The target is a DUF427 domain-containing protein from Pseudomonadota.

Target sequence: MNQQSTRHSASDHPIVIHRHRARVTVRVGSQIVADTCKALTVHEATLPLALYIPREDVNMALLERSIHRTHCPYKGDAHYYSTFADGTWLDNVAWTYETPLPQVAQIKGHLSFYPDRIDEIIEEPFA

Starting nanobody (VHH), numbered sequentially along the chain: EVQLVESGGGVVQPGGSLRLSCAASGSIDAIIAMAWYRQAPGKQRELVALITSGGRIISADSVKGRFTISRVNAKDTVYLQMNSLRPEDTALYYCYMRVESGGEARDYWGQGTLVTVSS

Every structure and outcome here reflects a computed prediction of the interface, and none comes from a laboratory measurement.

## Round 1: A33F

Tried A33F; predicted binding to the target drops sharply. In the starting design, which is the current lead, CDR1 residue A33 rests against the target's W89. With phenylalanine there, the nanobody has no reliable placement. The likely cause is crowding, since a space that suits a methyl group may not hold an aromatic ring.

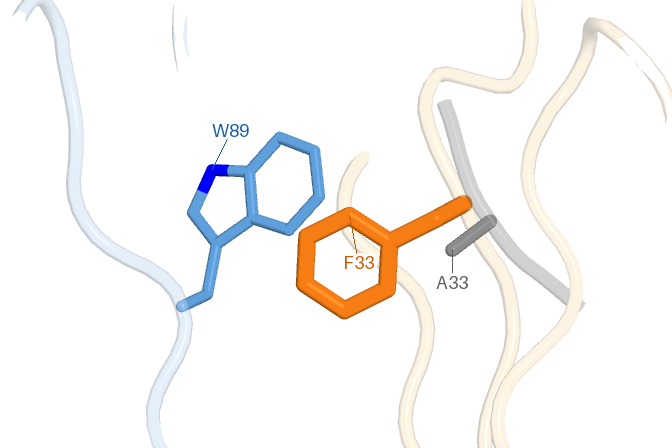
A33F beside target W89, with the old side chain in gray, the new one in orange and target residues in blue. Dashes in these pictures mark polar contacts in a single prediction; the discussion ignores those that don't recur across predictions.

## Round 2: S53D and R98T

The double mutant S53D with R98T is classed as strongly affinity-reducing in the prediction. CDR2 residue S53 hydrogen bonds to target E64, while CDR3 residue R98 lies against target W89 and forms a salt bridge with target D91. The mutant yields no dependable complex. Aspartate could repel E64, and threonine lacks arginine's reach and charge, so either mutation could be responsible.

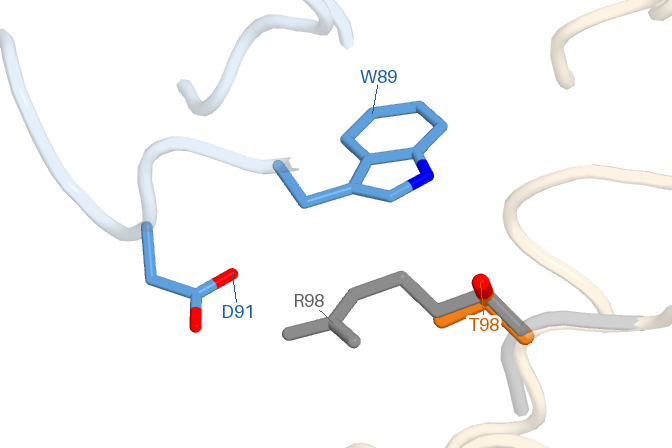
R98T near target W89 and D91, with the variant overlaid on the earlier design's pose.

## Round 3: L50F

It would seem that L50F leaves predicted affinity much lower. L50, in CDR2, makes a hydrophobic contact with F84 on a target strand. Phenylalanine is also hydrophobic, yet the binding mode becomes uncertain. Its broad, rigid ring may not fit where leucine does.

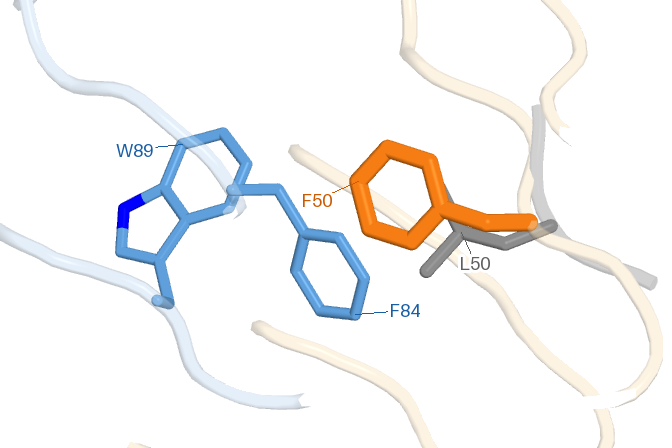
L50F with target F84 and W89.

## Round 4: L50Y and R56Y

The computed binding call for L50Y with R56Y is a large loss. In the current lead, L50 touches target F84, and its CDR2 neighbor R56 leans on target L62 while hydrogen bonding to the F84 backbone. The two tyrosines leave no convincing arrangement of the complex. Bulk at position 50 is a suspect after round 3, but the pair does not separate that from the loss of R56.

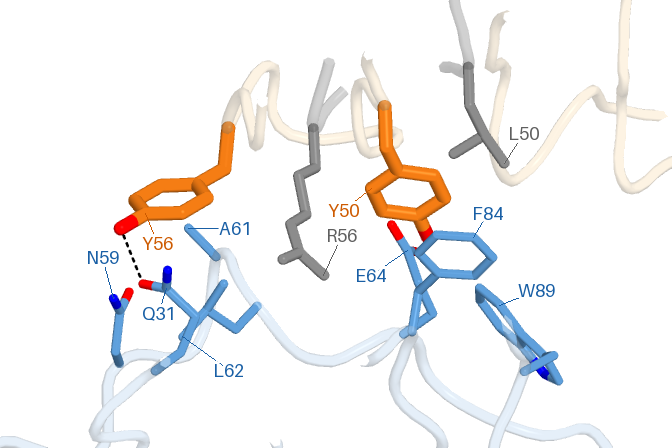
R56Y and L50Y among target residues including L62, E64, F84 and W89.

## Round 5: A33V and Y96K

Against the current lead, A33V with Y96K likely loses on predicted binding, by a wide margin. Both original residues meet target W89, A33 through packing and CDR3 residue Y96 through a hydrogen bond. The mutant has no trustworthy placement. Valine may crowd the tryptophan, or flexible, charged lysine may be a poor substitute for tyrosine; the two effects cannot be told apart.

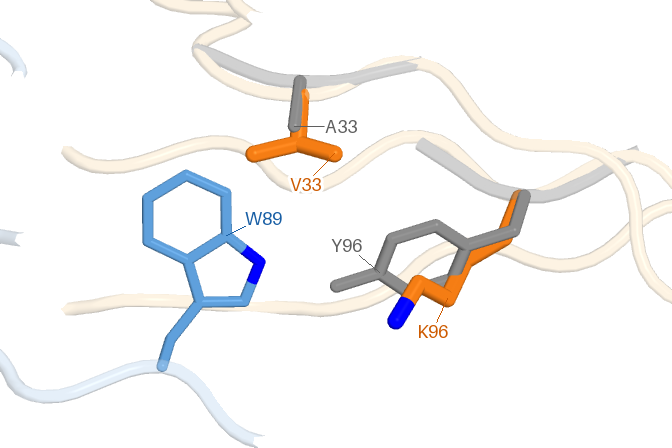
Y96K and A33V around target W89, with the variant overlaid on the earlier design's pose.

## Round 6: L50Y

Tried L50Y alone; binding falls steeply, per the model. Leucine's contact with target F84 again gives way to an unresolved binding mode. This mutation is enough to account for round 4, which leaves R56Y unjudged. Both aromatic replacements fare badly, suggesting limited room at position 50.

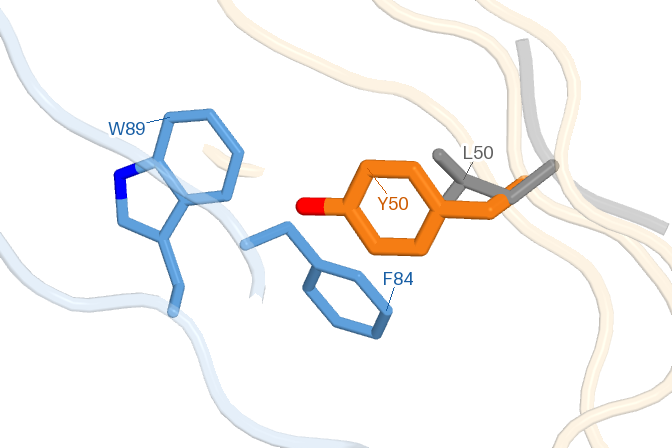
L50Y with target F84 and W89.

## Round 7: R98Q

The R98Q mutant is predicted to be strongly affinity-reducing. Glutamine is polar and fairly long, but it cannot reproduce the salt bridge to target D91 and offers less surface to target W89. No reliable complex emerges. Arginine's combination of length and positive charge appears important, and its removal may also explain round 2.

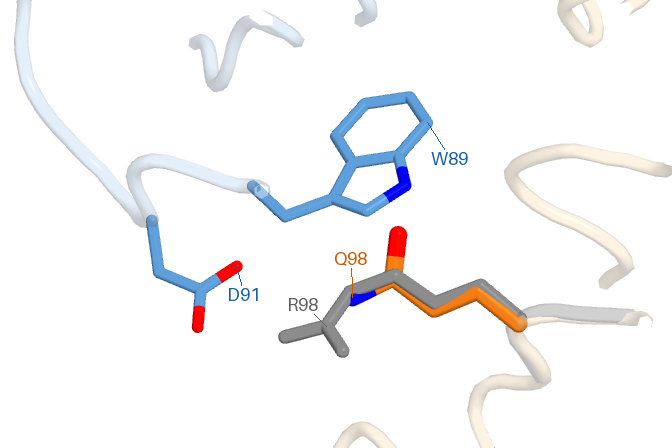
R98Q near target W89 and D91, with the variant overlaid on the earlier design's pose.

## Round 8: G54N and G102M

It would seem that G54N with G102M leaves modelled affinity higher. In CDR2, G54 offers only a backbone hydrogen bond to target E64. N54 hydrogen bonds to E64 and also to the backbone of target A61 and L63, a job well suited to an amide that can both donate and accept. CDR3 position 102 has no persistent target contact before or after. The contacts point toward N54, but neither mutation is isolated. Both are carried into the current lead.

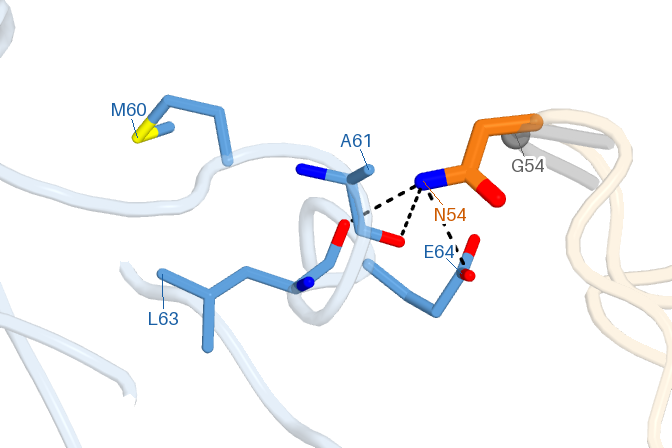
G54N with target M60, A61, L63 and E64.

## Round 9: T52N

The predicted binding call for T52N is a heavy loss. CDR2 residue T52 both hydrogen bonds to target E64 and packs against it. Asparagine can form hydrogen bonds too, but the nanobody no longer settles into a credible position. Threonine's compact, branched shape probably places its hydroxyl in a way the longer amide cannot copy.

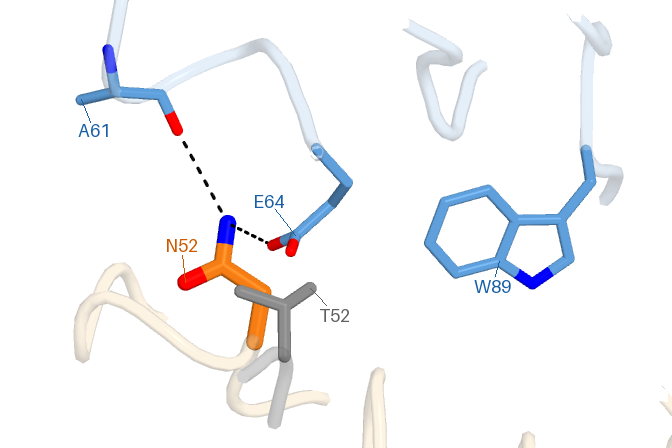
T52N with target A61, E64 and W89.

## Round 10: R56N and S101T

Against the current lead, R56N with S101T is expected to lose on binding. The nanobody's R56 spans from target L62 to the backbone of target F84. The shorter N56 only grazes target A61 and L62, and the hydrogen bond is gone. CDR3 position 101 makes no lasting contact as either serine or threonine. Lost reach at 56 is the more plausible explanation, although S101T is not tested separately.

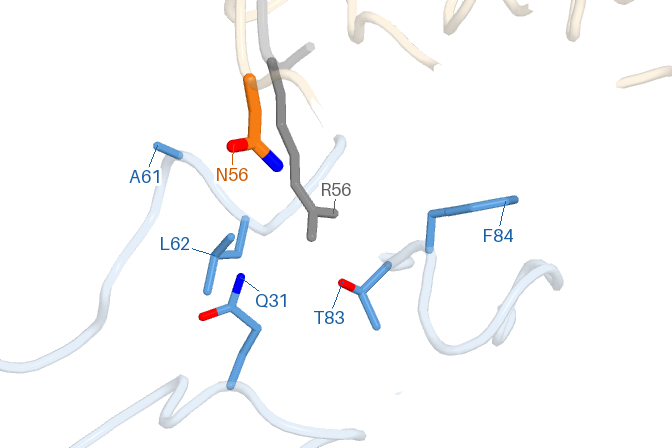
R56N among target residues including A61, L62 and F84.

## Round 11: S53R

Tried S53R; computed binding to the target rises. The nanobody gives up the hydrogen bond from S53 to target E64, and R53 only brushes that residue, while the neighboring N54 gains packing against it. Positive charge near a glutamate may help, or the loop may sit slightly better, but no salt bridge appears and the contacts explain the gain only in part. S53R joins the current lead.

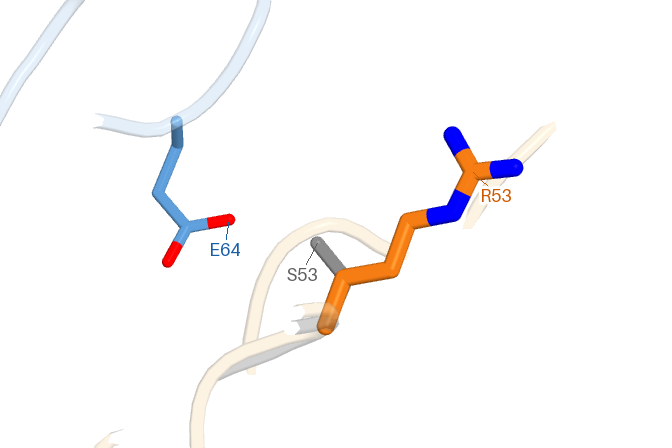
S53R beside target E64.

## Round 12: E100D

The E100D mutant is classed as affinity-reducing by the model. CDR3 residue E100 packs against target I67 and hydrogen bonds to its backbone. D100 keeps the packing without the bond, and the nanobody's I32 also loses touch with target E64. The charge is unchanged, so the missing methylene probably leaves the side chain too short for this target loop.

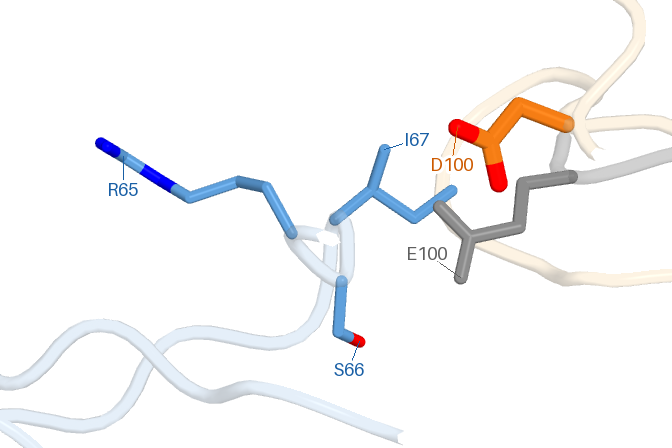
E100D with target R65, S66 and I67.

## Round 13: I32R

It would seem that I32R leaves predicted affinity higher. CDR1 residue I32 packs against target E64 and W89. R32 keeps both contacts and adds a salt bridge to target D91, while the nanobody's N54 gains a backbone hydrogen bond to E64. Arginine seems to suit this site because its long stem can still pack while its charged tip reaches the aspartate. I32R is carried forward.

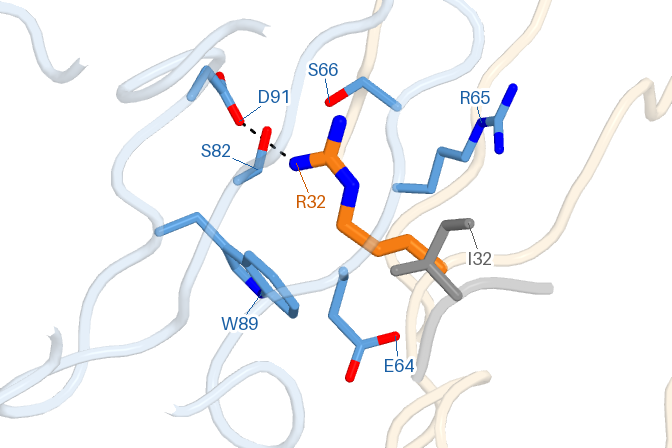
I32R among target residues including E64, W89 and D91.

## Round 14: L50S

The modelled binding call for L50S is a large loss. Small, polar serine replaces the leucine that meets target F84, and the complex can no longer be placed with confidence. Serine probably leaves a gap in the hydrophobic contact. Together with the aromatic mutants, this suggests that position 50 needs a nonpolar side chain of intermediate size.

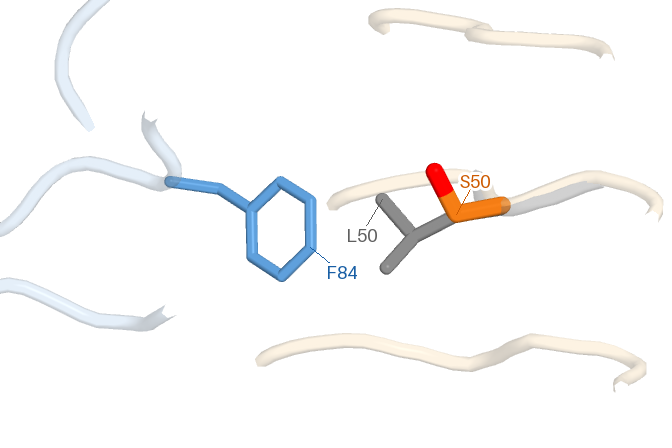
L50S near target F84, with the variant overlaid on the earlier design's pose.

## Round 15: G103Y

Against the current lead, G103Y likely wins on predicted binding. CDR3 residue G103 only skims target I67, and Y103 has no consistent target contact. The gains lie elsewhere on the nanobody: A30 now packs against I67, T52 against target W89, and M102 forms a backbone hydrogen bond to target H68. Replacing a flexible glycine may favor a loop shape that seats these residues better. The current lead takes on G103Y.

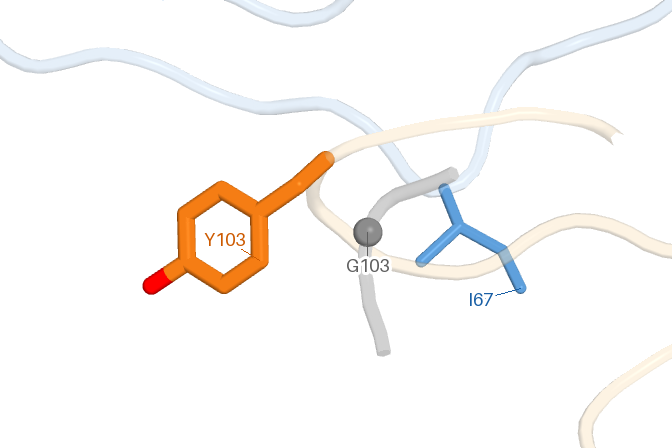
G103Y near target I67.

## Round 16: L50I

Tried L50I; binding holds about steady, per the model. Isoleucine packs against target F84 as leucine does. The two have the same size and similar hydrophobicity, so the site appears to tolerate a shift in branching. With no clear gain, the current lead keeps L50.

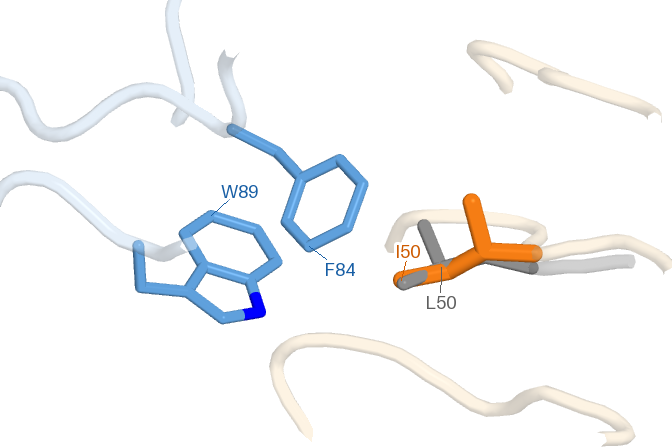
L50I with target F84 and W89.

## Round 17: R32I and M102G

The double reversion R32I with M102G is computed to be strongly affinity-reducing. Back at position 32, isoleucine packs against target E64 and W89 but loses the salt bridge to D91. G102 gives up methionine's packing on target I67 and the backbone hydrogen bond to H68. The nanobody's A30 and T52 also lose their contacts with I67 and W89, respectively, and a new hydrogen bond from R53 to the target R65 backbone does not compensate. Round 13 supports a role for R32, but the share due to M102 remains unknown.

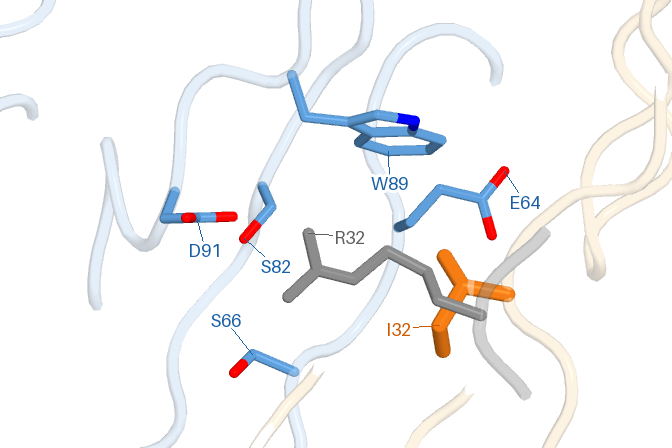
R32I among target residues including E64, W89 and D91.

## The final design

The best design is the lead from round 15, carrying I32R, S53R, G54N, G102M and G103Y. Its predicted binding is far better than that of the starting nanobody, and its interface is modelled with confidence.

Final sequence: EVQLVESGGGVVQPGGSLRLSCAASGSIDAIRAMAWYRQAPGKQRELVALITRNGRIISADSVKGRFTISRVNAKDTVYLQMNSLRPEDTALYYCYMRVESMYEARDYWGQGTLVTVSS

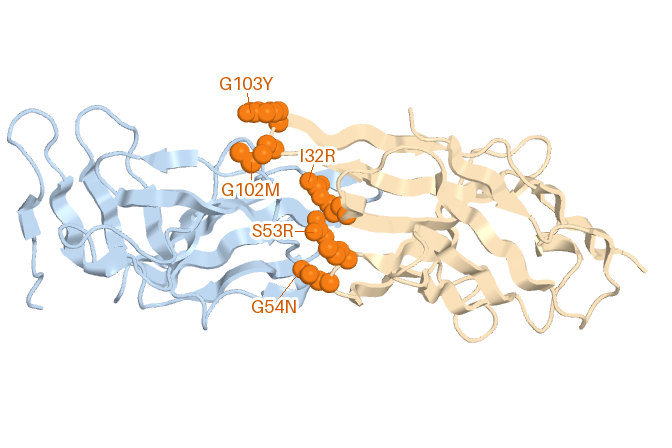
The final complex, with the target in pale blue, the nanobody in pale orange and side chains that differ from the start as orange spheres.

## What this target wants

The predictions favor a close fit around the target's F84 and W89. Nanobody L47, L50 and I58 cover F84, and position 50 does best with leucine or isoleucine. W89 is met by R32, A33, T52, Y96 and R98, with alanine the preferred residue among those tried at 33. Beside it, target D91 favors long, positive side chains at both 32 and 98.

Along the target's stretch from L62 to H68, the predictions favor polar groups of the right length. Nanobody T52 and N54 hydrogen bond to E64, R56 links L62 to the F84 backbone, and E100, A30 and M102 gather around I67. R53 and Y103 are also favored, apparently without firm contacts of their own. N54 and M102 arrive together, so their separate value is uncertain.

The changes to avoid, by these predictions, are an aromatic ring at 33 or 50, serine at 50, asparagine at 52, loss of arginine at 98, and shortening of E100 or, less certainly, R56.